Target, the ADD domain of rat DNA (cytosine-5)-methyltransferase 3-like: EVNVNQRNIEDICLCCGSLQVYAQHPLFEGGICAPCKDKFLETLFLYDEDGHQSYCTICCSGHTLFICESPDCTRCYCFECVDILVGPGTSERINAMACWVCFLCLPFSRSGLLQRRKKWRHQLKAFHDREGA

Starting design, a 92-residue minibinder: PSFEERVEELRRRIRNVLRNMKRLYRLYIKAGLDEKSISFIKLQVDQLIRLARMIESVSSEYEFRRIKRRLKQLEKDEEYYRRKFKEFLANQ

Computed backbone of the complex, before any changes:
């Protein structure tokens, strides 16, 4: 497990901590390694019957997920990713909130190591067009 | 089924998962599994307690779907923790 606080975030895979960065992560400042890029693309459009994603937006884990409460958002984030990338105790803090909105929906906050990319919707589309089939 | 029938079914499911998750919490503590898993199960017990309260006052399809979506995730999480505990026992 790599401690991302000791390195430039763009040189570390946000998804798994690998130093073998393949590309920039399209959603957040940081890198993404090739295996995680494949997982990210594979899970990008996997929606449940209610139109919500079933895998962590960052690490693609299917367990222990907080669900974004924003009406137009379908994303979720696992407890571990928020504790690692935002900071210790973040999962407890989010859990205590009656209505939590995620890191892509709150445009002005840096959340620990997580910072939303400018025009992330455009960057995601470009990433998908470049890397997908 | 009617809205009231769907609410009653969901209430039963919430009570069932809550009971099972509390049992897993106690089992994890007694068996001495990792602190991270124990802390996360506690958060999920808290979520289930909240859902148990919310289902008692649900009055709209929107609220019902929110509760159901959260419960479906918690049911998957319960299965995950149950499987992890069985694997722990098999490796003793």
């Amino acid at each position: 497990e790599v401690n991302v606080n000791q390195r430039n975030i763009e040189d570390i895979c946000l998804c798994c901590g690998s130093l073998q960065v393949y590309a920039q992560h399209p959603l957040f400042e940081g890198g993404i390694c090739a295996p995680c890029k494949d997982k990210f693309l594979e899970t990008l459009f996997l929606y449940d019957e209610d139109g919500h994603q079933s895998y962590c937006t960052i690490c693609c884990s299917g367990h222990t997920l907080f669900i974004c409460e924003s009406p137009d958002c379908t994303r979720c984030y696992c407890f571990e990713c928020v504790d690692i990338l935002v900071g210790p105790g973040t999962s407890e803090r989010i859990n205590a909130m009656a209505c939590w909105v995620c890191f892509l929906c709150l445009p002005f906050s840096r959340s620990g190591l997580l910072q939303r990319r400018k025009k992330w919707r455009h960057q995601l589309k470009a990433f998908h067009d470049r890397e997908g089939a | 089924p009617s809205f009231e029938e769907r609410v009653e079914e969901l209430r039963r499911r919430i009570r069932n998962v809550l009971r099972n998750m509390k049992r897993l919490y106690r089992l994890y503590i007694k068996a001495g599994l990792d602190e991270k898993s124990i802390s996360f199960i506690k958060l999920q017990v808290d979520q289930l307690i909240r859902l148990a309260r919310m289902i008692e006052s649900v009055s709209s399809e929107y609220e019902f779907r929110r509760i159901k979506r959260r419960l479906k995730q918690l049911e998957k999480d319960e299965e995950y923790y149950r499987r992890k505990f069985k694997e722990f026992l098999a490796n003793q």

The binder meets the site with its second and third helices. Helix 2 lies against a helical patch of the target that includes Phe79, Glu80 and Asn95. Helix 3 runs past the target's His63, Ile67 and Glu69 and beside its acidic loop of Asp48, Glu49 and Asp50.

All structures and binding effects here are computed estimates, which only experiments could confirm. Each candidate is compared with the baseline, the best design so far.

## Candidate 1

Problem: Would K36Y with Q47T tighten or loosen the grip on the target?

Solution: Loosen it greatly, by prediction, so the baseline stays. On helix 2, Lys36 forms a salt bridge with target Glu80, and Gln47 hydrogen-bonds to target Asn95. The candidate has no reliable docking. Tyrosine lacks the charge and threonine the reach, so either swap could be responsible.

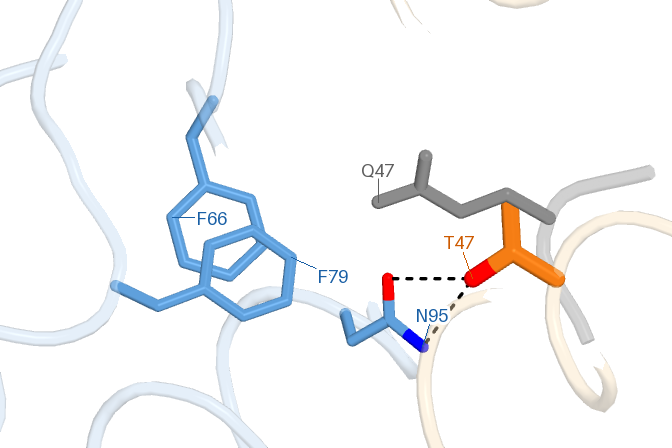
Q47T near target Phe66, Phe79 and Asn95, with the old side chain gray, the new one orange and target residues blue. In every panel, a dashed line is a polar contact in that particular model; a bond that most other predictions lack is treated as absent in the text.

## Candidate 2

Problem: True or false: Q44L with R70H would favor binding?

Solution: False; predicted binding is about the same, and neither swap is kept. Leu44 rests on target Phe79 as glutamine does. On helix 3, His70 trades arginine's salt bridge with target Glu69 for packing against Ile67, perhaps an even exchange.

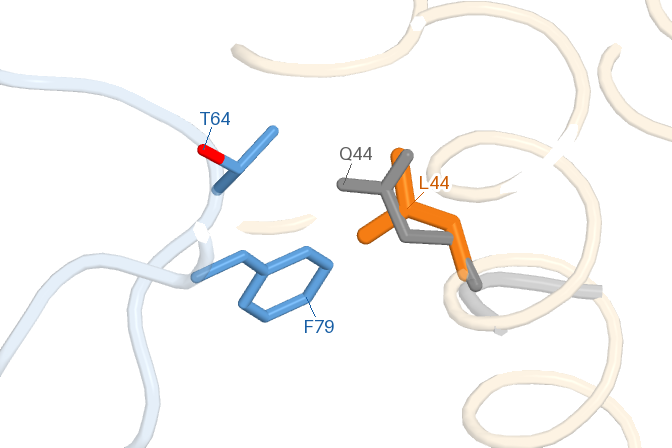
Q44L beside target Thr64 and Phe79.

## Candidate 3

Problem: Does Q44F with Y80T compromise binding?

Solution: Yes, severely in the model, and both swaps are dropped. In the baseline, Gln44 touches target Phe79 and Tyr80 leans on target His63. The candidate cannot be placed with confidence. Phenylalanine may crowd the first spot, or threonine may be too small for the second.

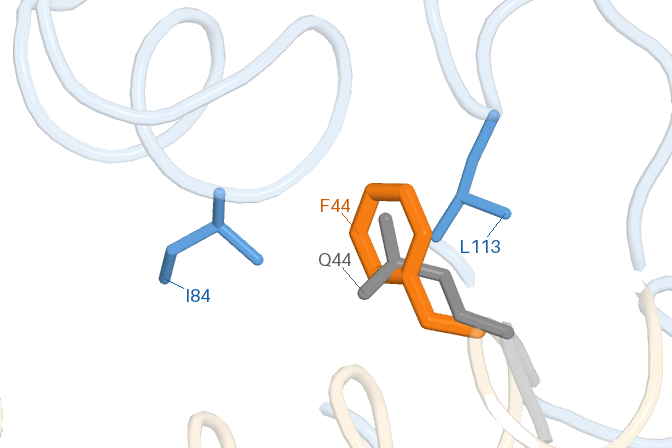
Q44F with target Ile84 and Leu113, the baseline overlaid on the candidate's pose.

## Candidate 4

Problem: Would F40Y with R70H strengthen the binder's grip?

Solution: Yes, predicted binding strengthens, and this becomes the baseline. Tyr40, on helix 2, preserves the ring packing against target Phe79 and Glu80 and adds a hydrogen bond to Asp83. His70 replaces the salt bridge to target Glu69 with a hydrogen bond and also touches Ile67. Tyrosine's hydroxyl plausibly suits the acidic rim of its patch, though neither swap is tested alone.

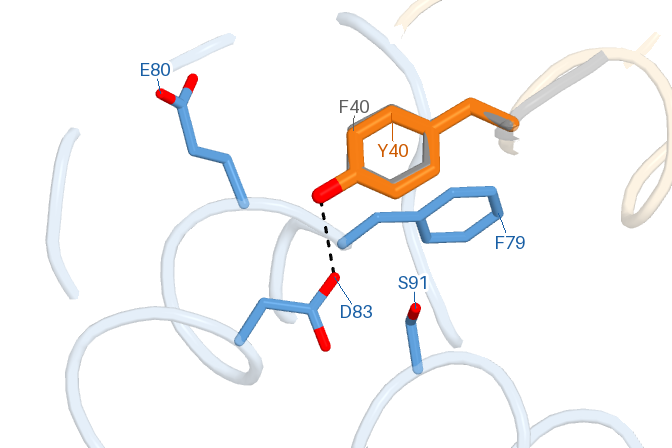
F40Y among target Phe79, Glu80, Asp83 and Ser91.

## Candidate 5

Problem: What is the binding consequence of V58A with K68R?

Solution: Improvement, predicted to be slight, and both swaps carry forward. Loop position 58 makes no lasting target contact as valine or alanine. On helix 3, Arg68 forms a salt bridge with target Asp50, whereas lysine has no steady partner. Arginine's broad charged tip may catch the acidic loop more easily.

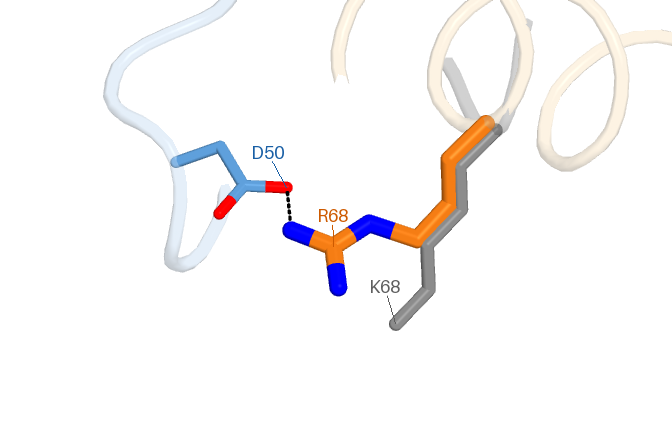
K68R beside target Asp50.

## Candidate 6

Problem: Would D46S with Y80Q tighten or loosen the grip?

Solution: Loosen it, the model says, so the baseline holds. Ser46 hydrogen-bonds to target Asn95, which aspartate only grazes. Gln80 stays against target His63 and adds a hydrogen bond. Despite gains elsewhere, Tyr40 loses target Glu80, and Leu43 loses target Glu92 and its backbone bond to Asn95. A less settled helix 2, or the missing ring at 80, may outweigh the new bonds.

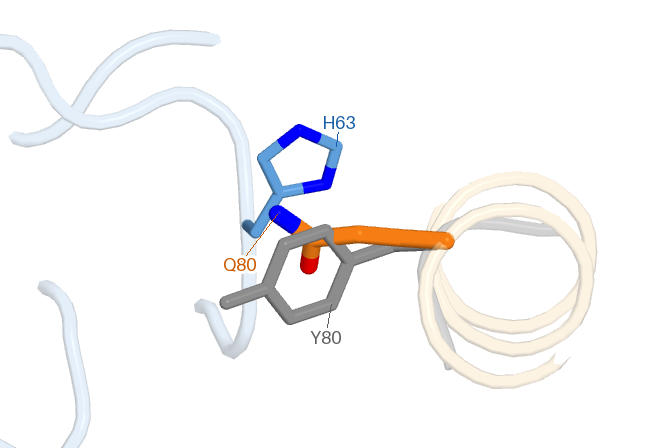
Y80Q beside target His63.

## Candidate 7

Problem: True or false: S39L with Y80F would favor binding?

Solution: True, by a slight computed margin, and both swaps join the baseline. On helix 2, Leu39 reaches target Glu92, where serine makes no stable contact. Phe80 retains the packing on target His63, suggesting that the hydroxyl is dispensable. Binder Arg69 also gains a hydrogen bond to the target's Gln53 backbone, and Lys72 a salt bridge to target Asp48. Added nonpolar surface may help, but the swaps' shares are unknown.

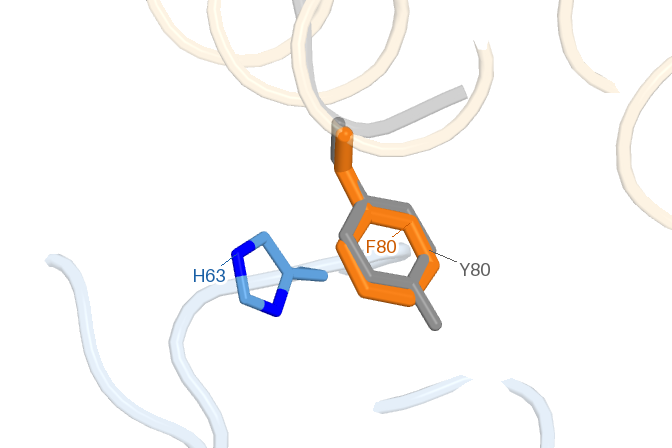
Y80F beside target His63.

## Candidate 8

Problem: Does R19A with K30A compromise binding?

Solution: Yes, predicted binding weakens, and the swaps are discarded. Both sit on helix 1, with no persistent target contact before or after. Binder Arg69 and Lys72 lose their links to target Gln53 and Asp48, respectively. Removing positive charge might lessen attraction to this acidic site, but direct contacts do not explain the result.

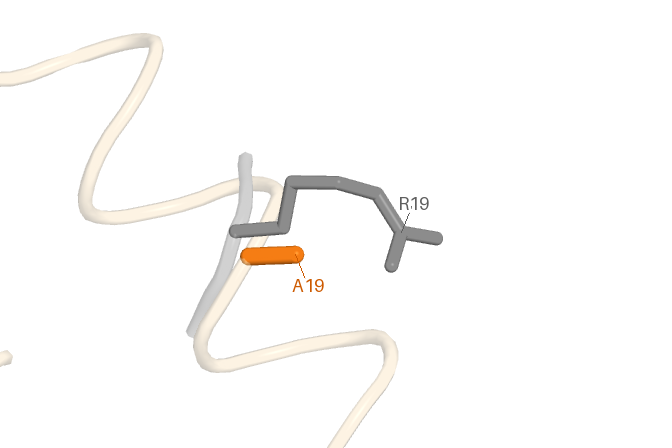
R19A, with no target residue close enough to draw.

## Candidate 9

Problem: Would K72R with F80Q strengthen the grip?

Solution: No, the modelled grip is far weaker, and the baseline stands. Lys72 pairs with target Asp48, Glu49 and Asp50, whereas Arg72 finds no steady partner. The binder docks differently, with Gln80 meeting target Leu19 and Gln20 instead of His63. The acidic loop may prefer lysine's compact tip, though losing the ring could also contribute.

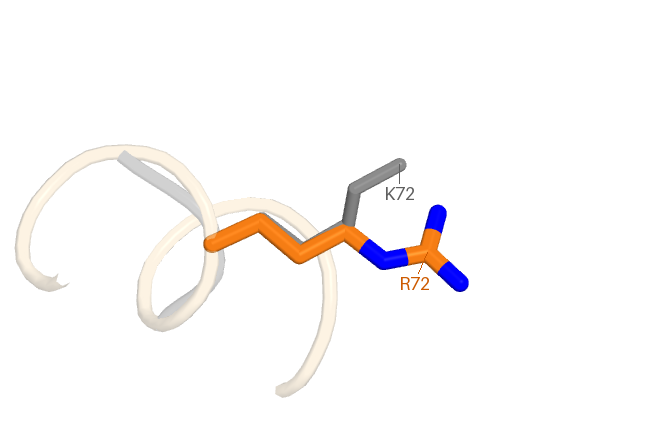
K72R, the baseline overlaid on the candidate's pose, with no target residue close enough to draw.

## Candidate 10

Problem: What verdict describes the effect of L43Y with K72Y on binding?

Solution: Decline, predicted to be large, so neither swap is kept. Leu43 nestles among target Phe79, Ser91, Glu92 and Asn95, while Lys72 holds the acidic loop. No trustworthy complex emerges with the tyrosines. The first may be too bulky, and the second cannot form salt bridges.

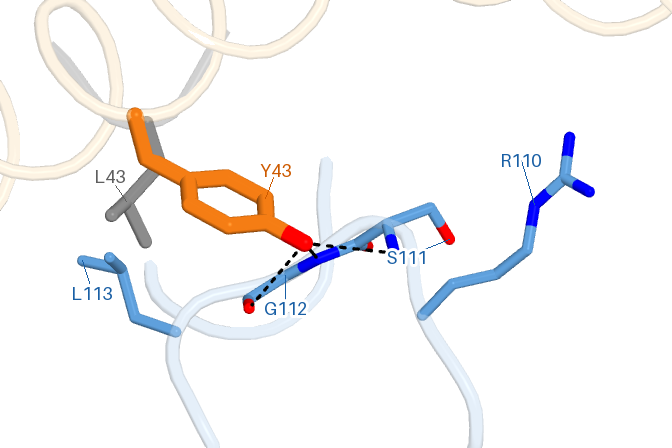
L43Y with target Arg110, Ser111, Gly112 and Leu113, the baseline overlaid on the candidate's pose.

## Candidate 11

Problem: Would R69L with K72R tighten or loosen the grip?

Solution: Loosen it sharply, by prediction, leaving the baseline in place. On helix 3, Arg69 lies against target His52 and Ile67 and hydrogen-bonds to the backbones of Gln53 and Thr74. Leucine's side chain cannot make such bonds, and Arg72 may fit the acidic loop less well than lysine. The candidate's placement is too uncertain to check either idea.

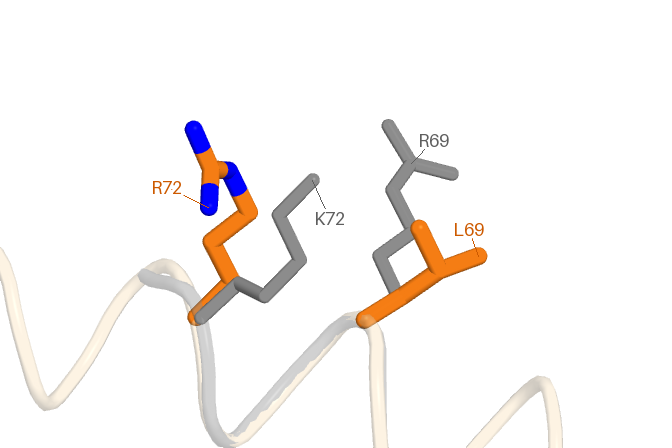
R69L and K72R, the baseline overlaid on the candidate's pose, with no target residue close enough to draw.

## Candidate 12

Problem: True or false: Y40F with H70R would favor binding?

Solution: False; it is expected to disfavor binding slightly, so Tyr40 and His70 remain. Phe40 still covers target Phe79 and Glu80 and adds Thr64, but loses the hydrogen bond to Asp83. Arg70 regains the salt bridge with target Glu69 and gives up Ile67. Binder Lys72 also loses target Glu49. This reversal agrees with candidate 4, again without separating the swaps.

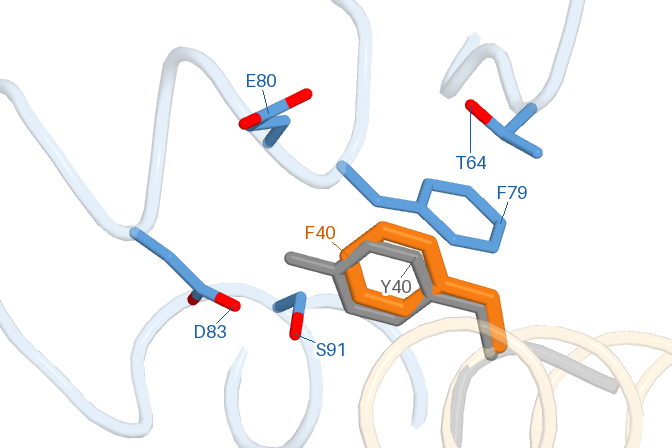
Y40F among target Thr64, Phe79, Glu80, Asp83 and Ser91.

## Candidate 13

Problem: Does K72R with F80T compromise binding?

Solution: Yes, heavily in the prediction, and the baseline is retained. The candidate finds no dependable docking. Its swaps alter both Lys72, at the acidic loop, and Phe80, on target His63. Every candidate carrying Arg72 or Thr80 fares far worse, so either could be the cause.

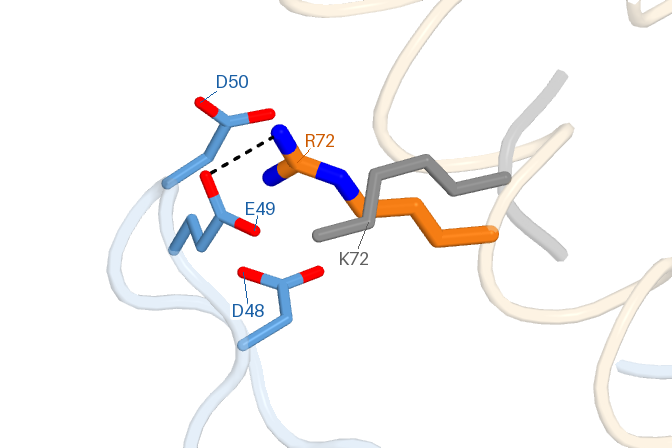
K72R with target Asp48, Glu49 and Asp50.

## Candidate 14

Problem: Would D46Q with R82L strengthen the grip?

Solution: No, computed binding stays roughly level, and the swaps are not adopted. On helix 2, Gln46 turns a glancing contact with target Asn95 into a hydrogen bond. Position 82, on helix 3, has no lasting partner either way. Other contacts shuffle, with target Asp50 gaining binder Arg65 and losing Lys72, so gains and losses may cancel.

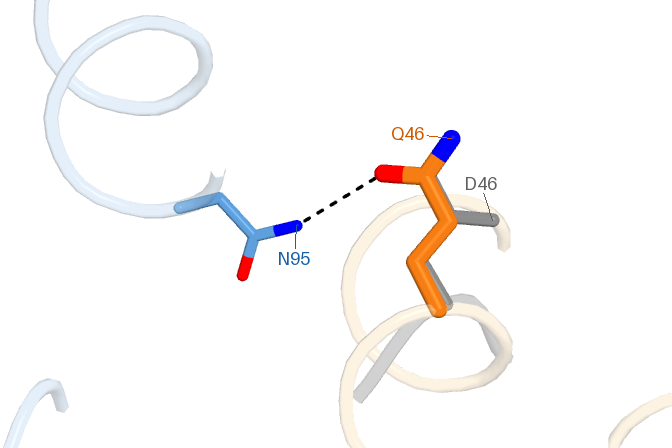
D46Q beside target Asn95.

## The resulting design

Candidate 7 is the overall best. It carries S39L, F40Y, V58A, K68R, R70H and Y80F, has a confidently modelled interface, and is predicted to bind far better than the start.

Its sequence: PSFEERVEELRRRIRNVLRNMKRLYRLYIKAGLDEKSILYIKLQVDQLIRLARMIESASSEYEFRRIRRHLKQLEKDEEFYRRKFKEFLANQ

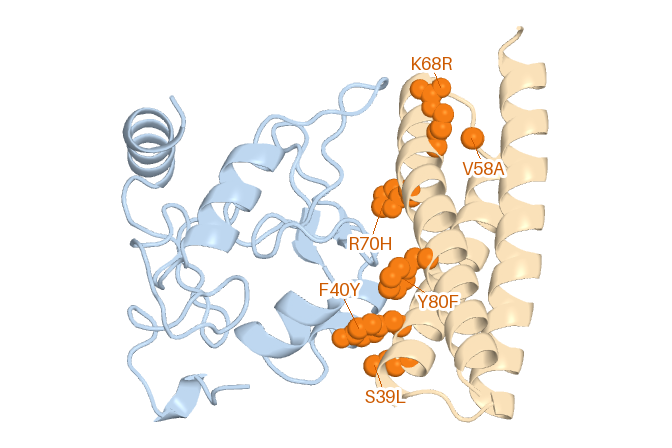
The whole final complex, with the target pale blue, the binder pale orange and side chains that differ from the start as orange spheres.

## What this target wants

On binder helix 2, the predictions favor packing around target Phe79 and Glu92, with leucines at 39 and 43 and a tyrosine at 40 that also bonds to target Asp83. Lys36 supplies a charge for target Glu80, while Gln47 and Arg50 offer hydrogen bonds to target Asn95.

On helix 3, they favor lysine at 72 for the acidic loop, arginine at 69 for the target's backbone, histidine at 70 for target Ile67 and Glu69, and an aromatic ring at 80 for target His63. Arg68 is less certain, since its salt bridge does not appear in the final interface.

The predictions disfavor candidates that replace Lys72, even with arginine, put glutamine or threonine at 80, add bulky rings at 36, 43 or 44, or strip positive charge from helix 1. Because the swaps come in pairs, each of these preferences remains an inference.